# Minibinder contacts on a helical patch of arsenate reductase

A phenylalanine on a helix of arsenate reductase from Stagnihabitans tardus marked the site where an 80-residue minibinder was modelled. All structures and binding outcomes described here were computed, and none came from measurement.

Target sequence: MTILGLSTCDTTKLALKTLTQKGIEARLRDIRAEPLSDQEIDRIVMEFGDRAVNKQSTTYRSFSAFLRESEPEAQIKAQAAVMKRPVITDGTTWTLGWTPETEARWS

Starting binder sequence: GVSEAEYQAALAKYSPKEIAEARKDFEKDFNIVYRSLEQEYAVLLMAKHRKGIKLTPAERAAILNAAAGRGKGKKKKKNQ

The predicted pose of the binder on its target:
Amino acid sequence: MTILGLSTCDTTKLALKTLTQKGIEARLRDIRAEPLSDQEIDRIVMEFGDRAVNKQSTTYRSFSAFLRESEPEAQIKAQAAVMKRPVITDGTTWTLGWTPETEARWS
Amino acid sequence: GVSEAEYQAALAKYSPKEIAEARKDFEKDFNIVYRSLEQEYAVLLMAKHRKGIKLTPAERAAILNAAAGRGKGKKKKKNQ
């Protein structure tokens, strides 16, 4: 399974640490080093809609009016840092964030 | 793609100040320094948007495609 996020993100690091301590094989994919494809972004937005976008982030707050009114796919394609982290997948199942429910799903 | 003639016709519609503000928006939104004619035309479409003139779906797509490089072949861009 792959954890999509930033290596500097505390929640992403916690997800990796917790799953690894449980003996579950997981790889952190830093999306700055290995960017999401357009198809991966479209899939994430298909699963989560606008929930995938962190509207409280400094990245989102820096958007022009043009980009703020654009669809979530366009926002994440423009600046991947606006996406909520982590996103966790095995290719079939996709989850957003790190919650007790998400942890139970991957454990 | 956009021709030089199409670009010049659009360019004539906006003041240098309007273009400079739209260019700042484009650079902020897409975190790139543009160099293509398509990206220069996208700046003018953003100037149209900044003036409150509604963009068509095709015009919105033109901005987004120019930012991604899709109008002239793909190029890698670093996220920063």

In the starting model, binder residues Met46, His49, Leu55, Arg60, Ile63 and Leu64 surrounded that phenylalanine, target Phe66. Binder helix 2 lay against target Ser64, Leu67, Ala78 and Gln79, and binder Arg70 formed a salt bridge with target Asp38. Every mutation was made in the binder, and each variant was built from and compared with the working design, the best one up to that point.

## Binder helices 2 and 3

The first variant was p.Asp29Glu + p.His49Met + p.Ile63Ser. Binder Asp29, in helix 2, had hydrogen-bonded to the backbone and side chain of target Ser64, rested against Ser64 and Leu67, and shared a backbone hydrogen bond with Gln79. Binder His49, in helix 3, had touched target Ala65 and Phe66 and hydrogen-bonded to Glu69, while Ile63, in helix 4, had met Phe66. The variant was predicted to lose much of its affinity. It could not be placed reliably on the target, and the three mutations' effects could not be separated.

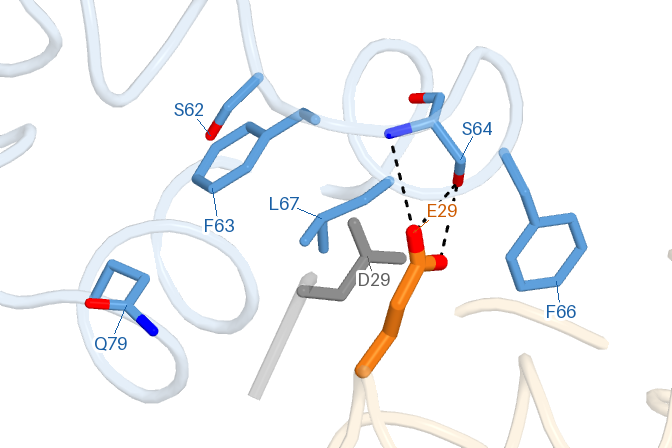
Close-up of p.Asp29Glu, with the old side chain in gray, the new one in orange, and target Ser62, Phe63, Ser64, Phe66, Leu67 and Gln79 in blue. Each close-up shows one of several predicted models, with close polar atoms joined by dashes; the text counts only contacts that most of the models share.

The mutation p.Asp29Arg changed only the aspartate bonded to target Ser64. If tested, it was expected to fall far behind the working design. No dependable binding geometry emerged, probably because a long, positive hydrogen-bond donor could not stand in for a compact acceptor.

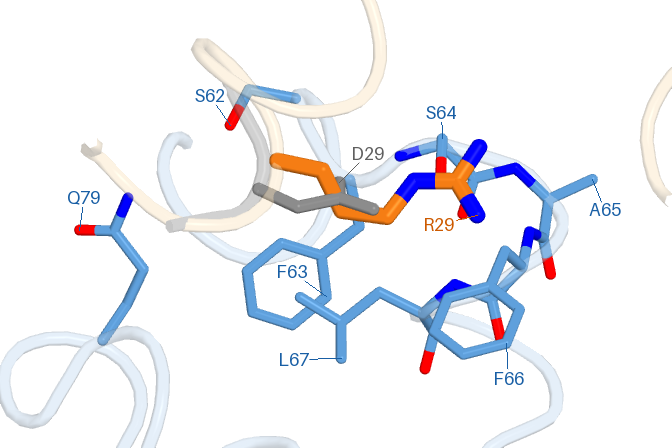
The p.Asp29Arg variant laid onto the earlier design's pose, with target Ser62 to Leu67 and Gln79.

In helix 3, p.Leu37Lys replaced a leucine that had no stable target contact. With this mutation the modelled complex strengthened, and the variant became the working design. The lysine made no stable contact either, so the interface did not explain the gain.

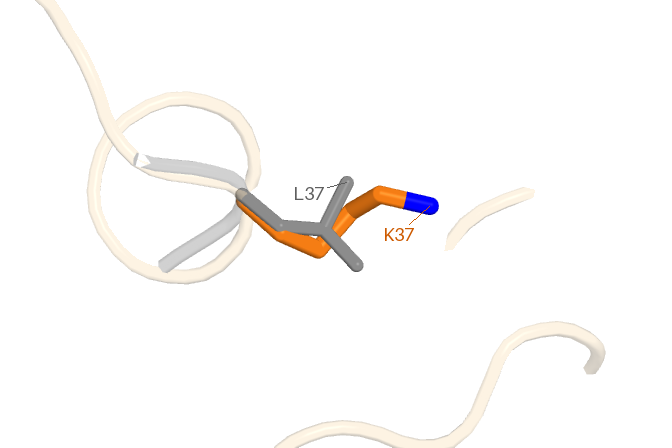
Close-up of p.Leu37Lys, with no target residue near enough to draw.

The variant p.Lys28Arg + p.Glu40Gln was built next. Binder Lys28, in helix 2, had shared a backbone hydrogen bond with target Gln79, whereas Glu40, in helix 3, had no lasting target partner. The variant was predicted to be by far the stronger binder, and both mutations were carried forward. Binder Arg28 kept the backbone bond and also lay against target Ser62, while Gln40 remained unengaged. Arginine's broad guanidinium group may have added useful contact, but neither mutation was examined alone.

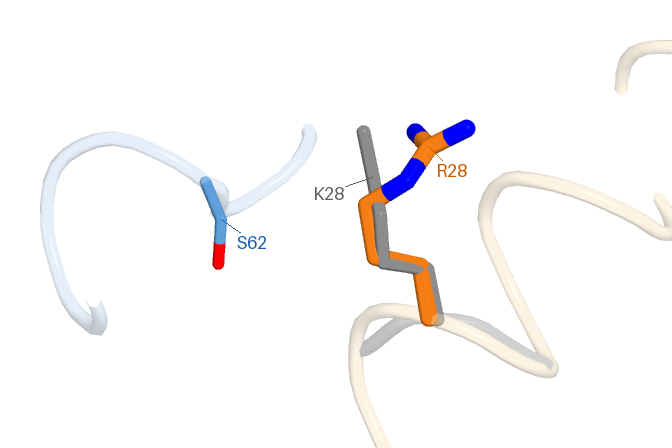
Close-up of p.Lys28Arg with target Ser62.

## The surface around target Phe66

The mutation p.His49Trp enlarged the ring that touched target Ala65 and Phe66 and hydrogen-bonded to Glu69. This variant was computed to bind far less tightly than the working design. Tryptophan still met Ala65 and Phe66, but the Glu69 bond disappeared, and binder Leu55 and Leu64 both lost contact with Phe66. The bulkier indole probably disturbed the fit of neighbouring side chains as well as removing a polar contact.

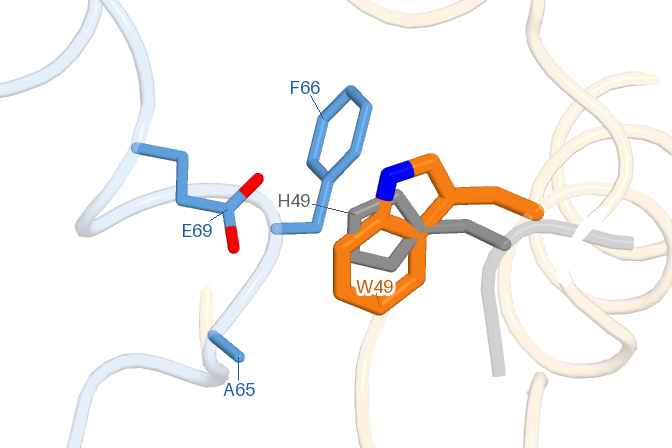
Close-up of p.His49Trp with target Ala65, Phe66 and Glu69.

In helix 4, p.Leu64Arg replaced a leucine lying against target Phe66 and Ala74. A large loss of affinity was predicted. The arginine only grazed Ala74 and no longer met Phe66, suggesting that a charged side chain was a poor match for this nonpolar surface.

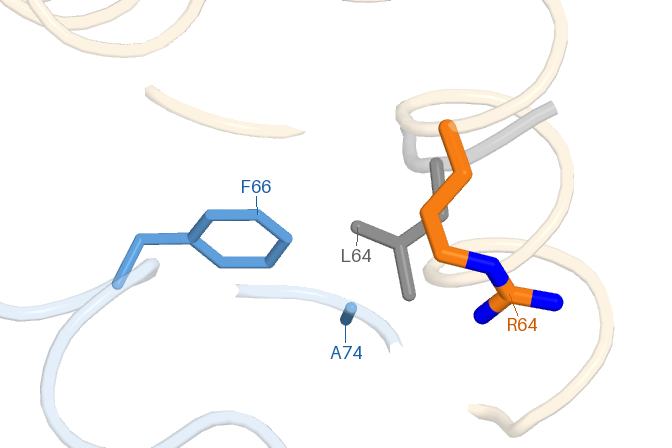
Close-up of p.Leu64Arg with target Phe66 and Ala74.

The variant p.Lys13Glu + p.Asp25Glu + p.Met46Phe spanned helices 1 to 3. Binder Lys13 had no stable target contact, Asp25 had touched target Ser64, and Met46 had touched target Phe66. In a test, the variant was expected to come out behind the working design. Binder Glu25 and Phe46 kept those partners and Glu13 gained none, but the salt bridge from binder Arg70 to target Asp38 was lost. That loss may have contributed, although it could not be traced to one mutation.

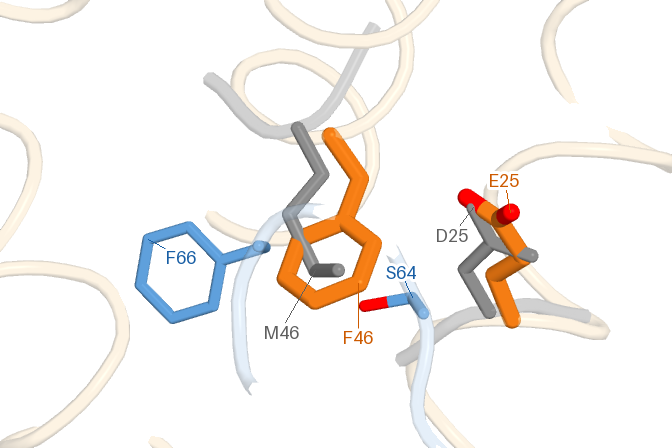
Close-up of p.Met46Phe and p.Asp25Glu with target Ser64 and Phe66.

The pair p.Met46Arg + p.His49Tyr changed two helix 3 residues that touched target Phe66, the histidine also engaging Ala65 and Glu69. Owing to these mutations, the complex was predicted to weaken greatly. The binder found no reliable placement. A charge beside Phe66, a larger ring at position 49, or both could have been responsible.

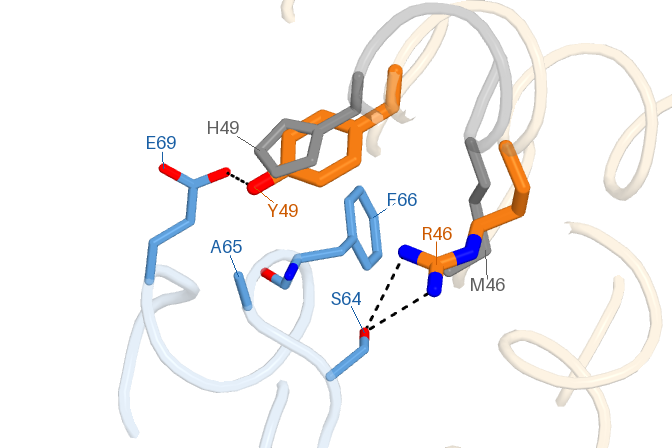
Close-up of p.His49Tyr and p.Met46Arg with target Ser64, Ala65, Phe66 and Glu69.

The variant p.Arg60Phe + p.Ile63Val + p.Leu64Phe altered the helix 4 residues that met target Phe66. The arginine had also hydrogen-bonded to target Ser70, and the leucine had touched Ala74. Compared with the working design, it was modelled as the weaker binder. All three new residues met Phe66, and binder Phe64 also reached target Leu67, Ser70 and Ala74, but the Ser70 hydrogen bond was gone. Wider aromatic contact apparently did not make up for the other changes.

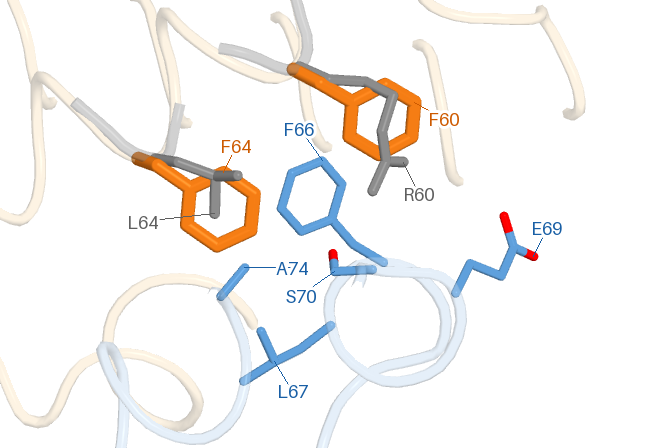
Close-up of p.Leu64Phe and p.Arg60Phe with target Phe66, Leu67, Glu69, Ser70 and Ala74.

## Binder helix 2 and its flanking loops

On its own, p.Asp29Glu added one methylene to the residue that engaged target Ser64, Leu67 and Gln79. The variant was predicted to bind less tightly than the working design. Glutamate preserved the hydrogen bonds and even touched target Phe63, so no missing contact explained the decline. The longer side chain may have reached Ser64 only with some strain or loss of freedom.

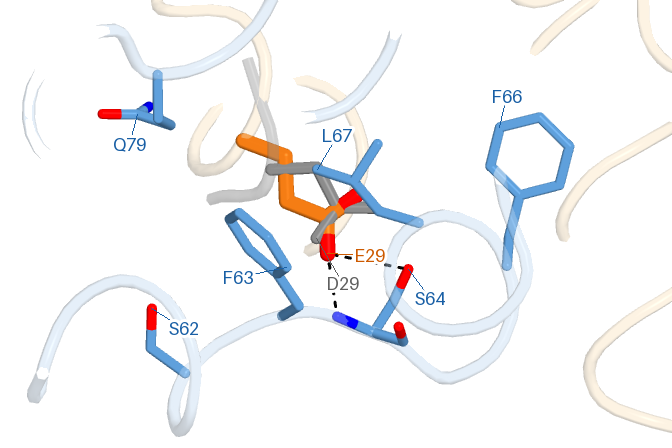
Close-up of p.Asp29Glu with target Ser62, Phe63, Ser64, Phe66, Leu67 and Gln79.

The variant p.Asp29Leu + p.Phe30Val + p.Met46Leu changed that same aspartate, the adjacent phenylalanine lying against target Leu67 and Ala78, and the methionine on target Phe66. Its computed affinity dropped sharply, and its position on the target was uncertain. Leucine could not supply the side-chain hydrogen bonds to target Ser64, and valine offered less surface than phenylalanine, either of which might have mattered.

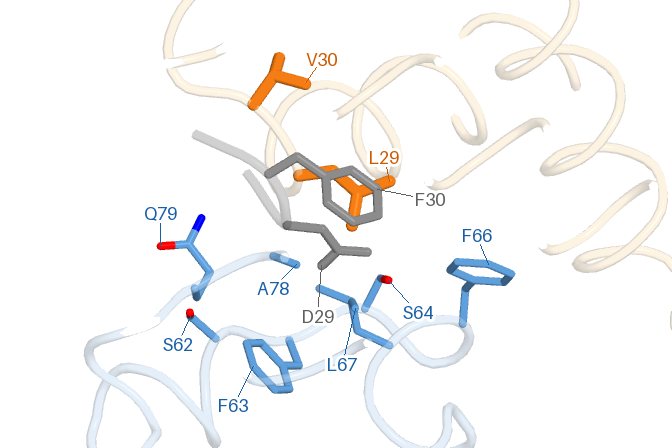
Close-up of p.Asp29Leu and p.Phe30Val with target Ser62, Phe63, Ser64, Phe66, Leu67, Ala78 and Gln79.

The mutation p.Arg35Ser shortened a loop residue with no lasting target contact. If tested, it was expected to finish about level with the working design, and it was not adopted. The serine was likewise unengaged, consistent with a position that contributed little to the interface.

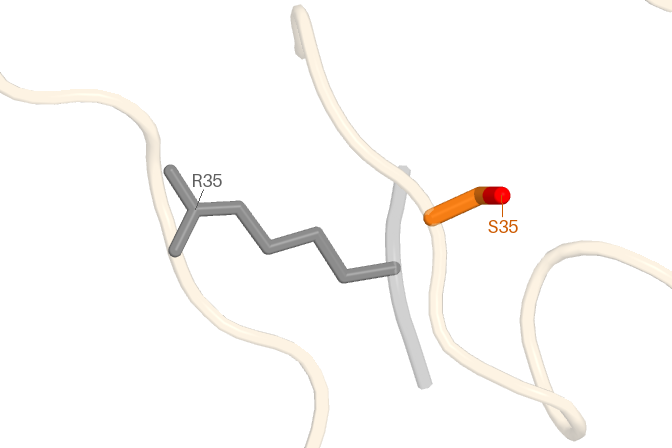
Close-up of p.Arg35Ser, with no target residue near enough to draw.

Three loop residues changed in p.Tyr14Gln + p.Asn31Lys + p.Arg35Ser. Binder Asn31 had brushed target Gln79, and the other two had no stable target partner. Together the mutations strengthened the predicted complex, and all three entered the working design. Binder Lys31 now rested against Gln79, while Gln14 and Ser35 stayed unengaged. Lysine's longer reach may have helped. Although p.Arg35Ser had been about neutral alone, the effects at positions 14 and 31 were not separated.

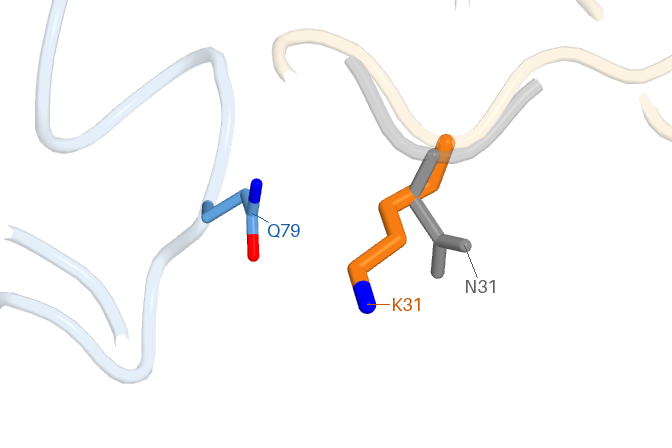
Close-up of p.Asn31Lys with target Gln79.

## Binder helices 2 and 4 and the adjoining loops

In p.Phe30Arg + p.Arg60Ile, the outgoing phenylalanine had covered target Leu67 and Ala78. The outgoing arginine had touched target Phe66 and, in this working design, formed a salt bridge with Glu69. The variant was modelled as binding much less tightly, and no trustworthy arrangement of the complex was obtained. A charge on a nonpolar patch and the removal of an ion pair were both plausible causes.

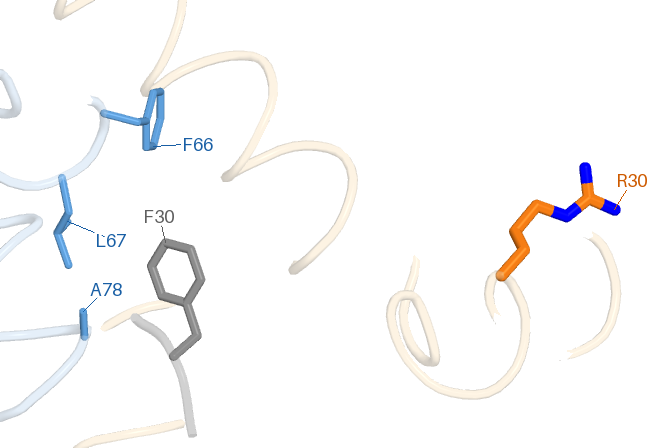
Close-up of p.Phe30Arg, with the variant laid onto the earlier design's pose beside target Phe66, Leu67 and Ala78.

The variant p.Arg28Leu + p.Asp29Glu + p.Leu64His followed. Binder Arg28 had hydrogen-bonded to the backbone of target Ser62 and Asp29 to target Ser64, and both had backbone bonds with Gln79. Binder Leu64 had touched target Phe66 and Ala74. The variant was predicted to lose a great deal of affinity and could not be positioned with confidence. The decline exceeded that seen earlier for p.Asp29Glu alone, suggesting an added cost from losing the arginine, placing a polar ring beside Phe66, or both.

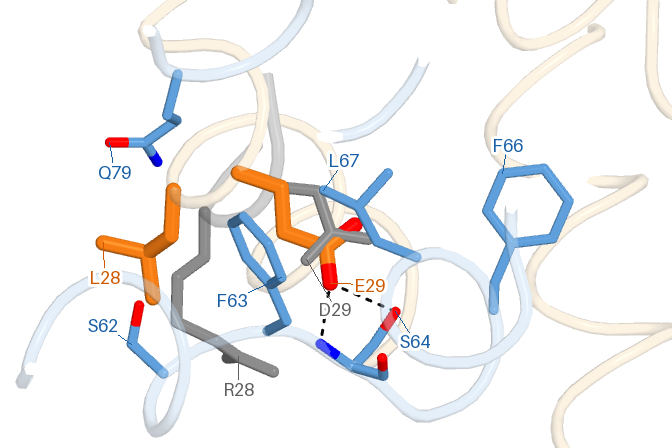
Close-up of p.Asp29Glu and p.Arg28Leu with target Ser62, Phe63, Ser64, Phe66, Leu67 and Gln79.

The mutation p.Leu55Ile moved the branch point of a loop side chain that touched target Phe66. In a test, it was expected roughly to match the working design, which therefore kept its leucine. Isoleucine also met Phe66, so the position appeared to accept either shape of this hydrocarbon.

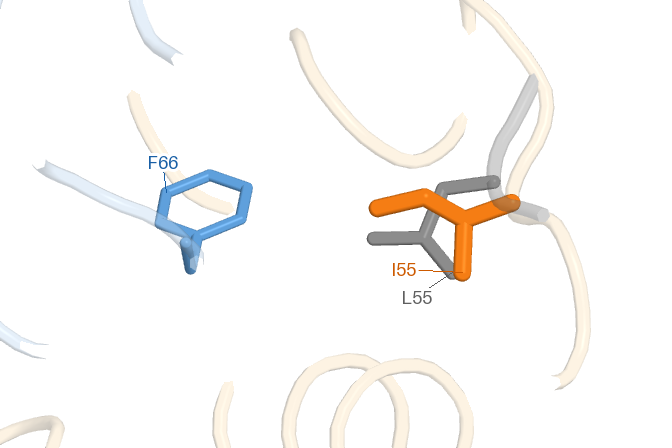
Close-up of p.Leu55Ile with target Phe66.

With p.Asp29Asn, the carboxylate bonded to target Ser64 became a neutral amide of similar size. Owing to this mutation, the modelled complex weakened greatly. Asparagine kept the hydrogen bonds to target Ser64 and Gln79 and the contact with Leu67, but it no longer sat snugly against Ser64, and binder Met46 lost contact with target Phe66. A charged acceptor probably held Ser64 more firmly than an amide could.

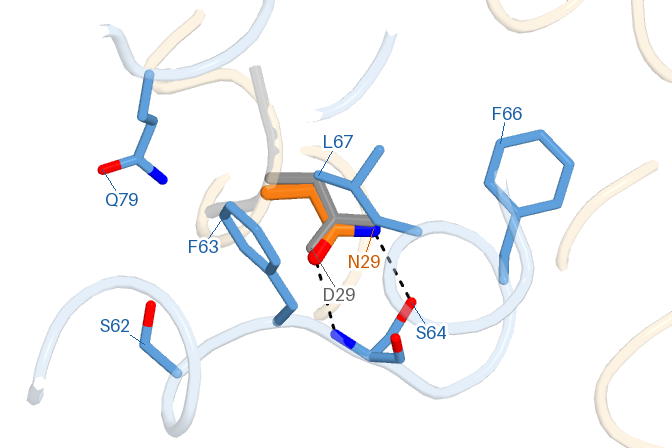
Close-up of p.Asp29Asn with target Ser62, Phe63, Ser64, Phe66, Leu67 and Gln79.

The mutation p.Phe30Leu exchanged the ring lying against target Leu67 and Ala78 for a smaller aliphatic group. The resulting variant was predicted to be much the weaker binder, and it had no well-defined placement. Hydrophobicity alone seemed insufficient here, with the ring's size or flat shape probably needed for the fit.

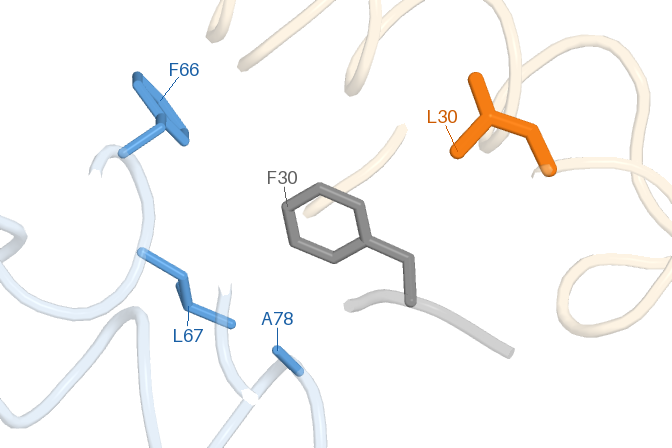
The p.Phe30Leu variant laid onto the earlier design's pose, with target Phe66, Leu67 and Ala78.

In the loop after helix 2, p.Tyr34Pro replaced a tyrosine with no stable target contact. The variant was computed to bind more tightly than the working design and was adopted. Proline made no stable contact either. It may have stiffened the loop in a suitable shape, but the contacts offered no explanation.

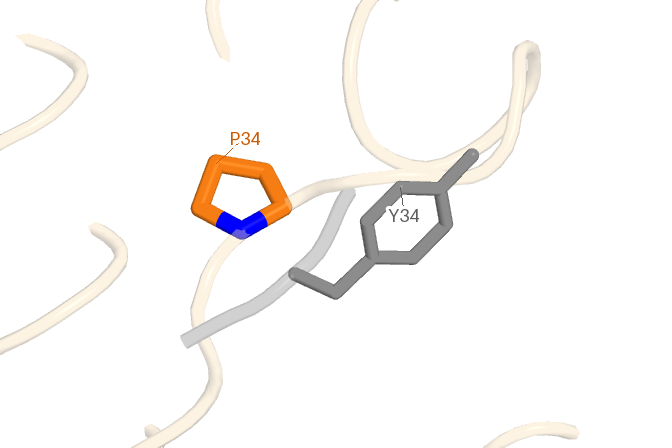
Close-up of p.Tyr34Pro, with the old binder laid onto the new pose and no target residue near enough to draw.

## The whole interface

The best design overall carried p.Tyr14Gln + p.Lys28Arg + p.Asn31Lys + p.Tyr34Pro + p.Arg35Ser + p.Leu37Lys + p.Glu40Gln. Its interface was modelled with confidence, and its predicted binding was far better than that of the starting design.

Final binder sequence: GVSEAEYQAALAKQSPKEIAEARKDFERDFKIVPSSKEQQYAVLLMAKHRKGIKLTPAERAAILNAAAGRGKGKKKKKNQ

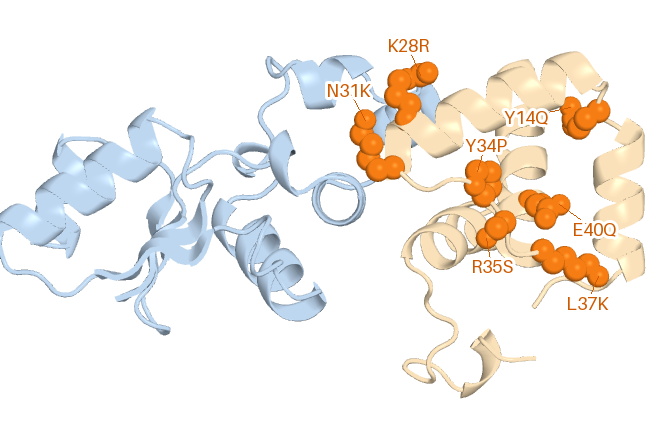
The final complex, with the target in pale blue, the binder in pale orange, and side chains that differ from the start as orange spheres.

The predictions favored a short, negatively charged hydrogen-bond acceptor facing target Ser64, with an aromatic ring beside it on target Ala78. Binder Asp29 and Phe30 filled these roles. Glutamate at position 29 lowered predicted affinity, and asparagine or arginine there, or leucine at position 30, lowered it greatly.

Around target Phe66, the predictions favored keeping binder Met46, Leu55, Ile63 and Leu64 as a nonpolar shell, with isoleucine tolerated at position 55. Binder Arg60 and His49 completed the shell, the histidine also bonding to target Glu69, and binder Arg70 paired with target Asp38. Tryptophan at position 49 and arginine at position 64 were substitutions to avoid. Positions 46, 60 and 63 were changed only in combinations, so their individual needs remained less certain.

The predicted gains came from the rim of the interface and beyond it. Favored variants placed long, basic side chains at binder positions 28 and 31, against target Ser62 and Gln79, although neither change was isolated, and binder Lys37 and Pro34 each helped without a stable target contact. Overall, the predictions favored varying the periphery while avoiding changes of size or charge in the binder residues closely fitted to target Ser64, Phe66 and Ala78.